# Reading a nanobody interface, side chain by side chain

We start with a nanobody whose three binding loops rest against helices and neighbouring loops of an HTH hxlR-type domain-containing protein from Methanobrevibacter. All structures and binding outcomes here are computed, not measured in the lab.

The target: MNVNTQLKNFPIDNVIQLIRKKWVVQIINDLFFGKTRFHEFKEDKPKLSNRVLSSCLKEMEDNGLIKRIVDKYDKKNVRYYLTEKGRSLNKIIYEMAIFSVDSEDYTDQTKDELKTVFKERLL

The starting nanobody: QLQLVESGGGLVQAGGSMRLSCAASGTSNILHQGWHRQAPGKQRELVAKIASSTTYYDDSVKGRFTISRDNTKNTVYLQMNSLKVEDTAVYYCAAATLSNAELLYWGQGTQVTVSS

Backbone model:
């Protein structure tokens, strides 16, 4: 048994590679919150260019996290959906959200409201 | 950014009913939406709020007012029954977003006048 081989293939790195970019995690969260269209992903992200978003969506598709659906009768009607693999990230996104909420200086009422919303959408 | 548009205000006799609407646009992820009111010479006060499946009502309106949400239209309604002269105020729609959870976005307000 080779110790270096075990260290080289540490499993958590695989999921880190899927989610390490800010836009990937934010887009996955948007998909759980019901956004499916290109322009919807941009509307609350003023620093996200069309080129970067296209690249991010392509990478997510190539990694099997999302699928791109084009309406057969209206080629401008393009939607993105989480795959089964993409949906399996739900608990990871949830725990990231809970950690972030607990790290902020929110009132207890605000923290409870935020946690309830994330629980409802992600779990 | 997030924009809120109220509608439905006006004049109504005491004991009557009225429904206010608040449409949200601008595609921000909404944490909660609700209604505040400001009577002449008084401070603005929270009337009702809805977040996910949870509602809040001020004690002065419990049993008379009902808040509800239509997620397909991103619209919140306030059904006001058994109206009293004391309910006379400017009613403001308010919302918070997930990214700005403790900052309220406000509508322009709609006047509700209850006459005896």
């Amino acid at each position: 048994m080779n110790v270096n081989t075990q260290l080289k293939n540490f499993p958590i790195d695989n999921v880190i590679q899927l989610i390490r970019k800010k836009w990937v995690v934010q887009i996955i969260n948007d998909l759980f919150f019901g956004k499916t269209r290109f322009h919807e992903f941009k509307e609350d992200k003023p620093k996200l260019s069309n080129r970067v978003l296209s690249s991010c969506l392509k990478e997510m598709e190539d990694n099997g996290l999302i699928k791109r659906i084009v309406d057969k009768y209206d080629k401008k009607n393009v939607r993105y959906y989480l795959t089964e693999k993409g949906r399996s990230l739900n608990k990871i996104i949830y725990e990231m959200a809970i950690f972030s909420v607990d790290s902020e200086d929110y009132t207890d009422q605000t923290k409870d409201e935020l946690k309830t919303v994330f629980k409802e959408r992600l779990l | 950014q997030l924009q809120l548009v109220e509608s439905g205000g006006g004049l109504v006799q005491a004991g009557g009913s009225m429904r206010l609407s608040c449409a949200a646009s601008g595609t921000s992820n909404i944490l909660h939406q609700g209604w505040h009111r400001q009577a002449p010479g008084k401070q603005r006060e929270l009337v009702a709020k809805i977040a996910s499946s949870t509602t809040y009502y001020d004690d002065s309106v419990k049993g008379r007012f009902t808040i509800s949400r239509d997620n397909t239209k991103n619209t919140v309604y306030l059904q006001m029954n058994s109206l009293k002269v004391e309910d006379t105020a400017v009613y403001y729609c308010a919302a918070a977003t997930l990214s700005n959870a403790e900052l309220l976005y406000w509508g322009q307000g709609t006047q509700v006048t209850v006459s005896s």

Numbering runs sequentially along each chain, not by an antibody scheme, and residues are the nanobody's unless marked as the target's.

In CDR1, Thr27 hydrogen-bonds to target Lys35 and Glu43, Asn29 leans on target Phe33, and Leu31 lies against target Glu113, Leu114 and Val117. In CDR2, Lys49 forms a salt bridge with target Glu113, and Ser52 hydrogen-bonds to target Glu120. In CDR3, Leu98 meets target Phe33, Ala101 meets target Tyr106 and Leu114, and Glu102 hydrogen-bonds to target Thr107 and Thr110. Each mutant is built from, and compared with, the best design so far: the incumbent.

## 1. Leu98Trp

Leu98Trp is worth a look, because it is predicted to impair binding. Leucine rests on target Phe33, and the larger indole may not fit there, though the mutant has no reliable pose to check.

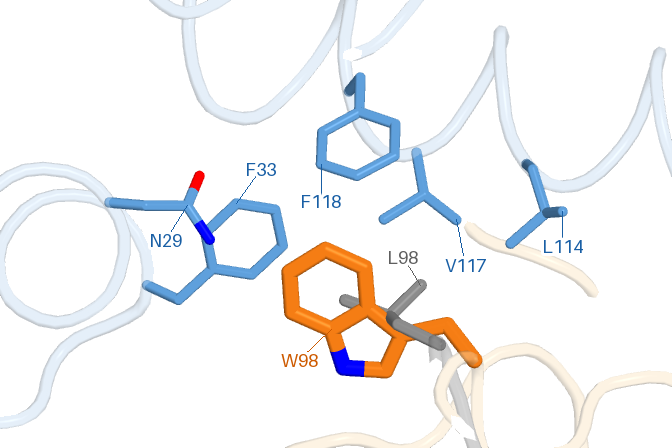
Leu98Trp near target Phe33, Val117 and Phe118, with the old side chain gray, the new orange and target residues blue. The close-ups each come from a single predicted structure, whose polar contacts are dashed; the text counts only contacts that most of the models share.

## 2. Glu102Leu

The Glu102Leu mutant is expected to associate far less readily than the incumbent. Leucine cannot make glutamate's hydrogen bonds to target Thr107 and Thr110, but without a dependable pose the cause stays uncertain.

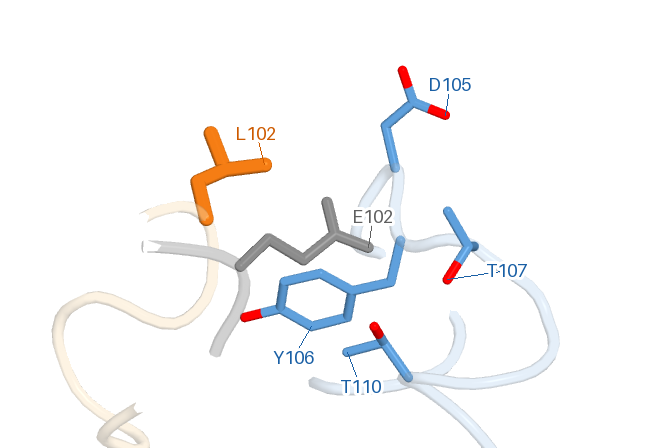
Glu102Leu, laid onto the earlier pose, beside target Tyr106, Thr107 and Thr110.

## 3. Leu98Met and Glu102Val

Relative to the incumbent, Leu98Met with Glu102Val makes the predicted interaction far weaker. Both a hydrophobic contact and a polar one are altered. The mutant cannot be placed reliably, and we cannot divide the blame.

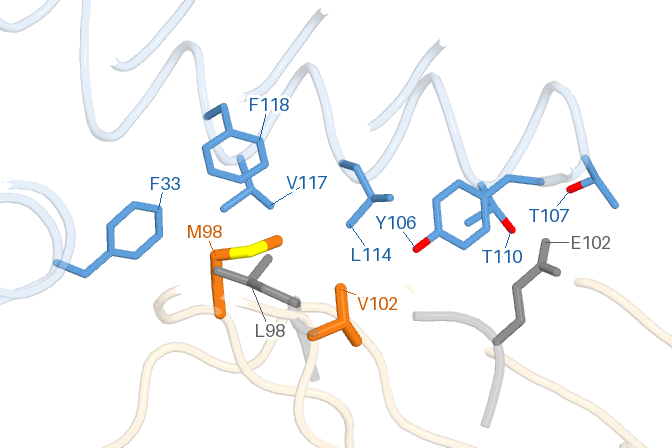
Leu98Met and Glu102Val near target Phe33, Tyr106 and Thr110.

## 4. Ser53Tyr and Ala101Tyr

Ser53Tyr with Ala101Tyr severely impairs modelled binding. Ser53 only grazes target Glu120, while Ala101 sits against target Tyr106 and Leu114. Either new ring might crowd the interface, but the pose is unresolved.

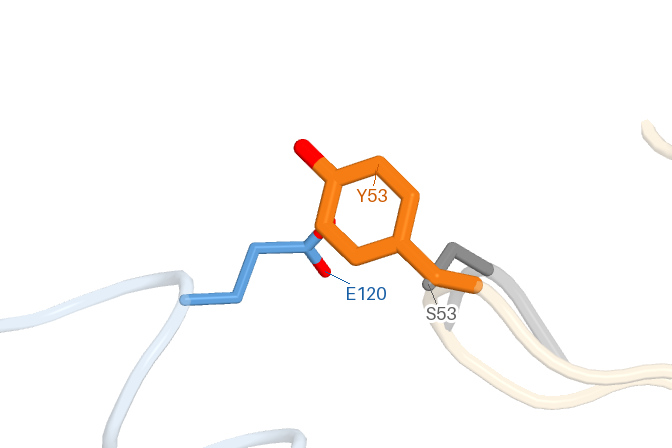
Ser53Tyr, laid onto the earlier pose, beside target Glu120.

## 5. Glu102Asp

The Glu102Asp mutant is predicted to associate about as readily as the incumbent. The shorter acid still touches target Tyr106 but loses the hydrogen bonds to both target threonines, suggesting those bonds are dispensable here. We keep glutamate.

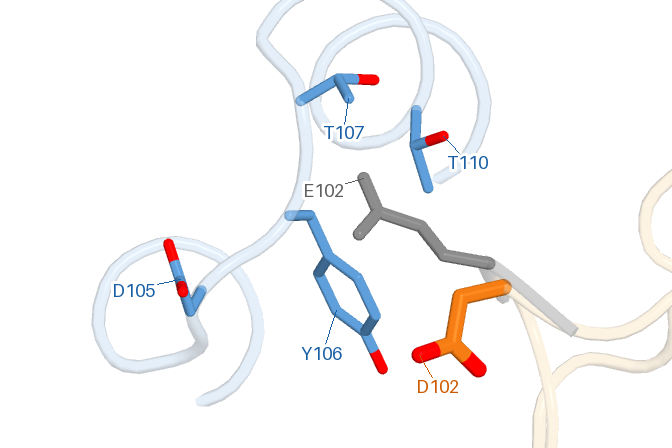
Glu102Asp beside target Tyr106, Thr107 and Thr110.

## 6. Thr27Arg

Thr27Arg leaves the computed interaction about as strong as before. Arginine gains a salt bridge to target Glu40 but gives up threonine's packing against target Glu43, perhaps an even trade. Threonine stays.

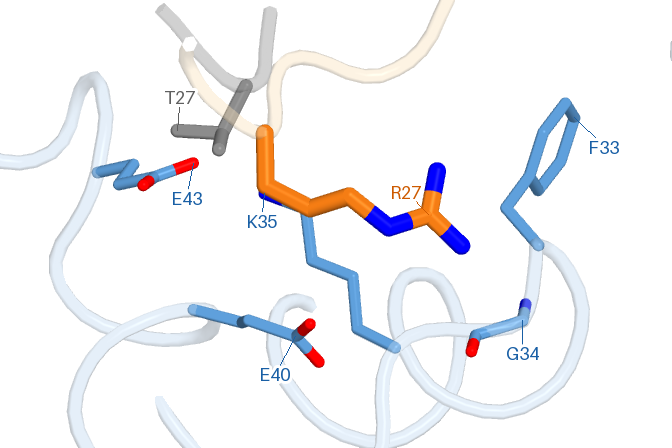
Thr27Arg near target Lys35, Glu40 and Glu43.

## 7. Asn29Tyr and Ser99Lys

Asn29Tyr with Ser99Lys deserves a look, because it improves predicted binding. Tyrosine keeps the contact with target Phe33 and extends to target Lys35, as suits a broad ring. Lys99 just brushes target Asp44, where serine had no steady partner, and Leu98 now reaches target Val117. This mutant alone cannot apportion credit; both changes go forward.

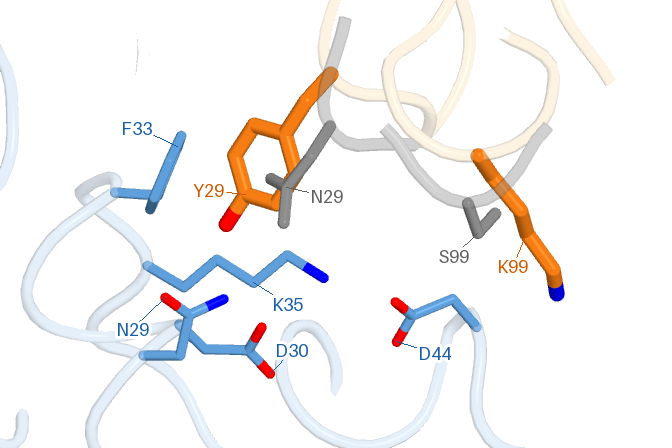
Asn29Tyr and Ser99Lys near target Phe33, Lys35 and Asp44.

## 8. Leu31Tyr

The Leu31Tyr mutant is expected to associate less readily than the new incumbent. The ring keeps target Leu114 but trades target Glu113 for Val117, while Leu98 shifts from target Val117 to Phe118. The bulk may displace useful packing, even though Tyr29 gains a hydrogen bond to target Asp30.

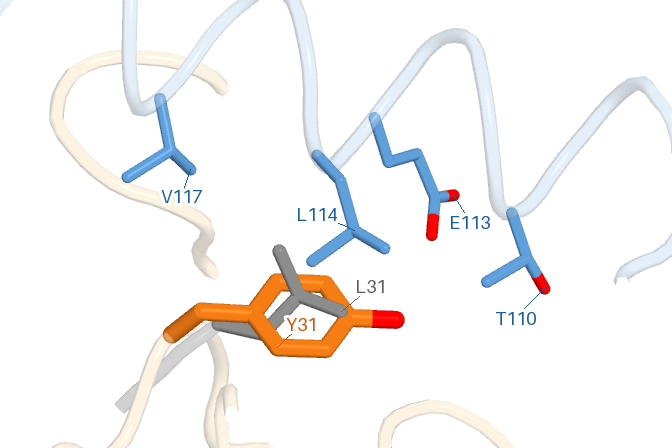
Leu31Tyr near target Glu113, Leu114 and Val117.

## 9. Leu98His

Relative to the incumbent, Leu98His makes the modelled interaction far weaker. Leucine lies against target Phe33 and Val117, a greasy surface that probably suits a polar ring poorly. No trustworthy pose emerges.

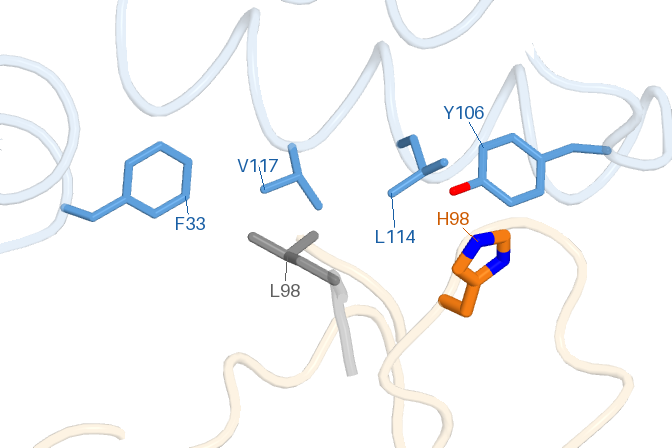
Leu98His, laid onto the earlier pose, near target Phe33 and Val117.

## 10. Tyr29Ser

Tyr29Ser impairs predicted binding. Serine scarcely reaches target Phe33 and Lys35, and Leu98 loses target Val117. New contacts from Thr27 and Ser53 apparently do not make up for the missing ring.

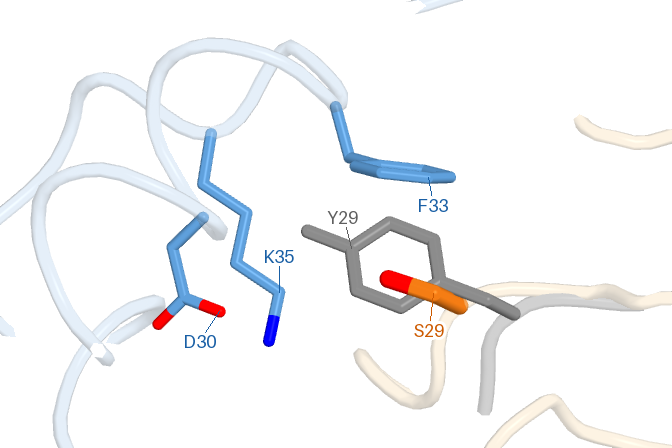
Tyr29Ser near target Asp30, Phe33 and Lys35.

## 11. His32Tyr and Lys49Asn

With His32Tyr and Lys49Asn, the nanobody is predicted to associate less readily. Position 32 remains marginal, grazing target Thr110 instead of Glu113, while Asn49 loses the salt bridge to target Glu113. That loss is a plausible cause, but the changes come together, and packing also shifts in CDR1 and CDR3.

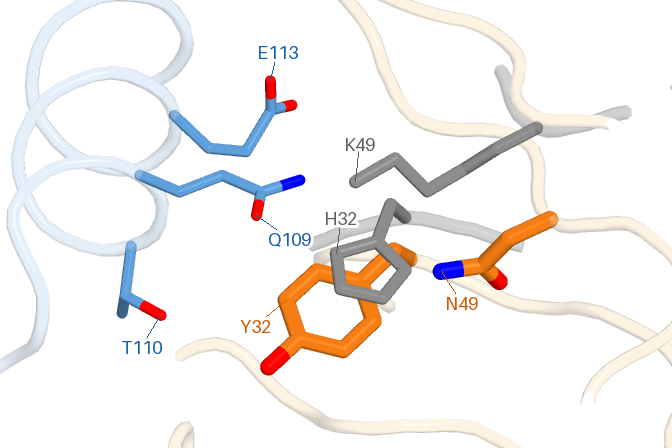
His32Tyr and Lys49Asn near target Gln109, Thr110 and Glu113.

## 12. Ser52Tyr and Glu102Asp

Ser52Tyr with Glu102Asp makes the computed interaction neither clearly stronger nor weaker. Tyr52 exchanges a hydrogen bond to target Glu120 for packing against it and target Arg121. Asp102 again touches only target Tyr106. Neither change is kept.

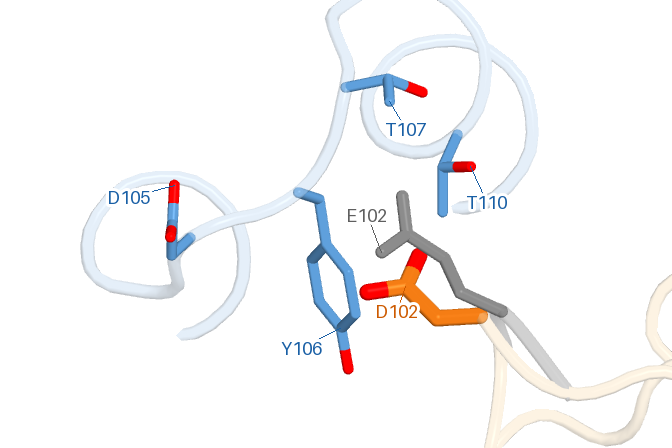
Glu102Asp near target Asp105, Tyr106, Thr107 and Thr110.

## 13. Tyr29Gly

Tyr29Gly merits attention, because it impairs modelled binding. Packing against target Phe33 and Lys35 disappears, and Leu98 again loses target Val117. Both glycine and serine fall short with Lys99 still present, which argues that tyrosine itself contributes.

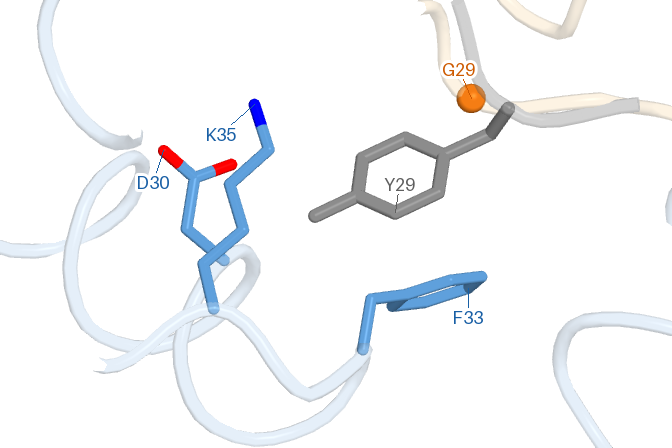
Tyr29Gly near target Asp30, Phe33 and Lys35.

## 14. Ala101Pro

The Ala101Pro mutant is expected to associate more readily, and becomes the incumbent. Proline keeps alanine's contacts with target Tyr106 and Leu114 and adds target Thr110, while Tyr29 gains a hydrogen bond to target Asp30. The compact ring may fill a gap and steady the loop.

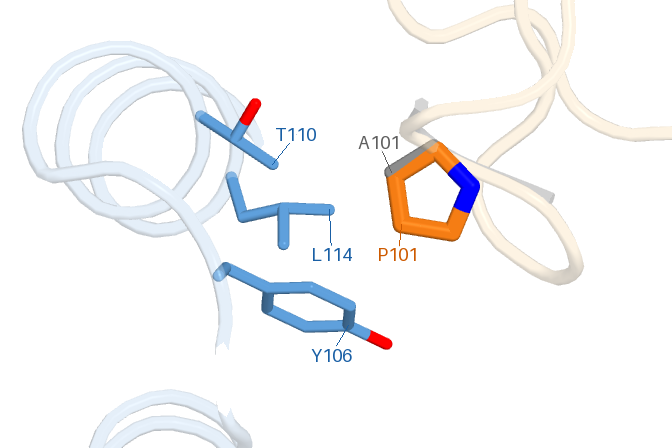
Ala101Pro among target Tyr106, Thr110 and Leu114.

## 15. Ser52Gly and Glu102Leu

Relative to the incumbent, Ser52Gly with Glu102Leu leaves predicted binding about level, so neither is kept. Both positions lose their hydrogen bonds, Leu102 retains target Tyr106, and Tyr29 makes new hydrogen bonds to target Asn29 and the backbone of target Asp30. Recall how costly Glu102Leu is in the starting design. The changes adopted since, or Gly52, may cushion it; the contacts do not settle this.

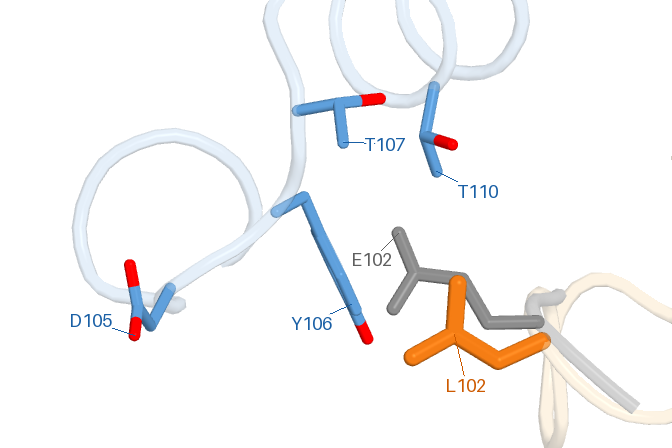
Glu102Leu beside target Tyr106, Thr107 and Thr110.

## 16. Thr27Ser and Ser52Ala

Thr27Ser with Ser52Ala hardly moves computed binding. Ser27 keeps target Glu43 and adds target Asp44, while Ala52 swaps the hydrogen bond to target Glu120 for contact with target Thr116. Both sites seem tolerant, and the incumbent stands.

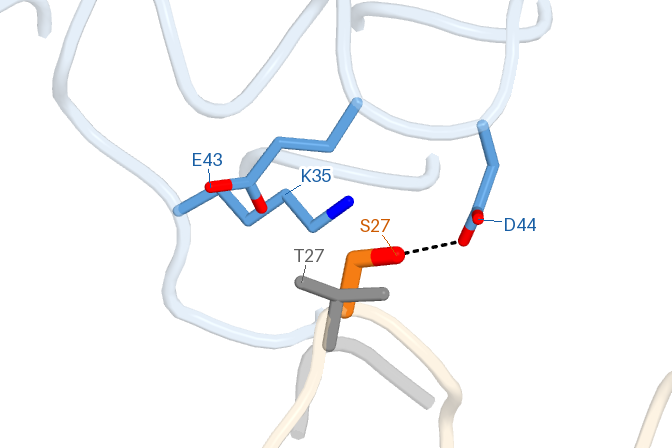
Thr27Ser near target Lys35, Glu43 and Asp44.

## 17. Ser52Leu and Glu102Pro

With Ser52Leu and Glu102Pro, the nanobody is predicted to associate far less readily. Neither new side chain can hydrogen-bond, but that is also true of mutant 15. Pro102 might distort CDR3, or Leu52 might fit badly; there is no credible pose to tell us.

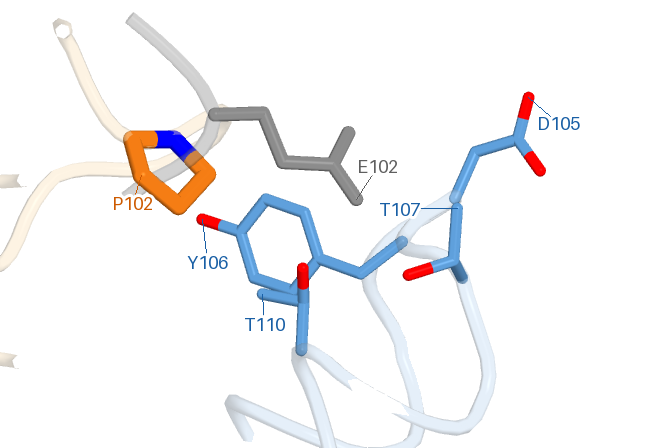
Glu102Pro, laid onto the earlier pose, beside target Tyr106, Thr107 and Thr110.

## 18. Gln33Met

Gln33Met makes the modelled interaction neither appreciably stronger nor weaker. Neither side chain holds a steady contact with the target, which probably explains the indifference. Glutamine stays.

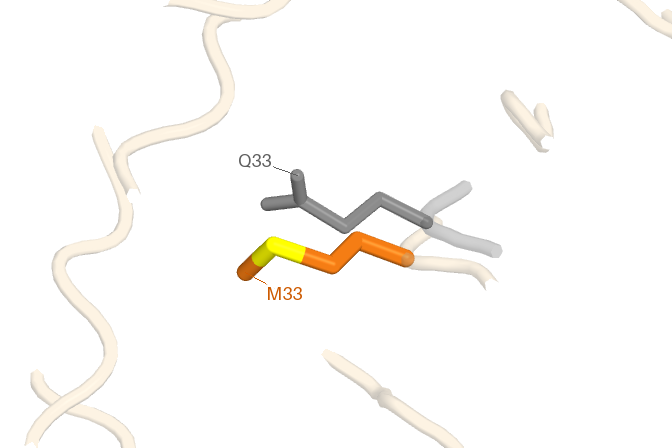
Gln33Met, with no target residue close enough to draw.

## 19. Ala51Val

Ala51Val is worth a look, because it improves predicted binding. Valine keeps alanine's contact with target Glu113 and reaches target Thr116, so its extra methyl groups plausibly fill space along the helix. Ser52 also settles against target Glu120, while Thr27 leaves target Glu43. We keep this change.

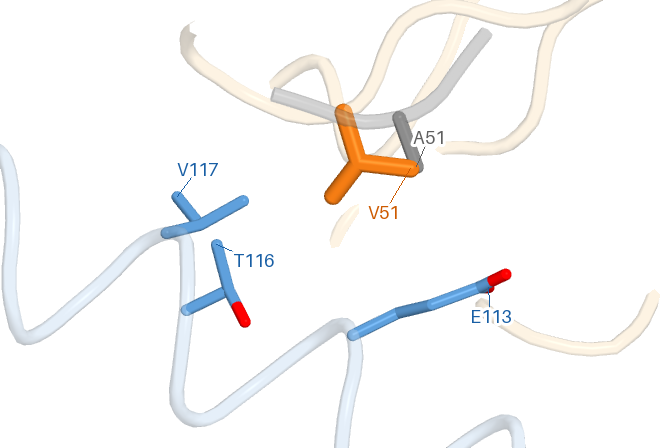
Ala51Val near target Glu113, Thr116 and Val117.

## What this target wants

The best design overall carries Asn29Tyr, Ala51Val, Ser99Lys and Ala101Pro. It is predicted to bind far better than the start, with moderate confidence in the modelled interface.

Its sequence: QLQLVESGGGLVQAGGSMRLSCAASGTSYILHQGWHRQAPGKQRELVAKIVSSTTYYDDSVKGRFTISRDNTKNTVYLQMNSLKVEDTAVYYCAAATLKNPELLYWGQGTQVTVSS

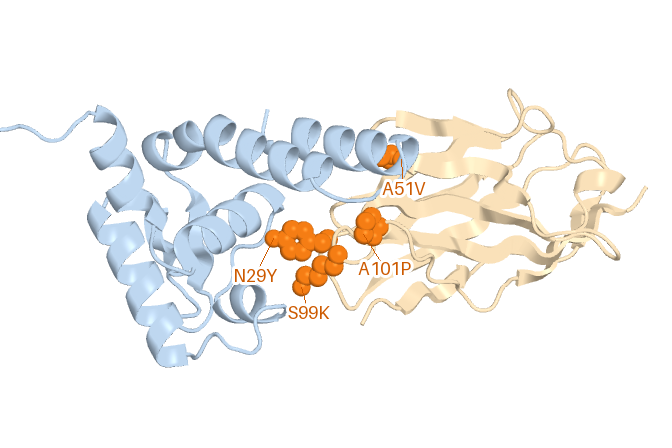
The final complex, with the target pale blue, the nanobody pale orange and side chains that differ from the start as orange spheres.

The predictions favor closely fitted hydrophobic packing. That means tyrosine at 29, against target Phe33 and hydrogen-bonded to target Asp30; leucine at 98, against target Phe33, Val117 and Phe118; and leucine at 31, against target Glu113 and Leu114. They reward modest growth from alanine, with proline at 101 meeting target Tyr106, Thr110 and Leu114, and valine at 51 meeting target Glu113 and Thr116.

Around that core, the model pairs target acids with positive charges: Lys49 with target Glu113, and framework Arg69, never varied, with target Glu120. An acid is the safest choice at 102, although leucine is tolerated in one setting. Positions 27 and 33 accept the changes tried, 52 accepts several, and the contribution of Lys99 is unresolved.

The predictions disfavor shrinking Tyr29 or putting aromatic rings at 31 and 98. With less certainty, because these changes come in pairs, they also warn against removing Lys49, placing tyrosine at 53 or 101, and placing valine or proline at 102.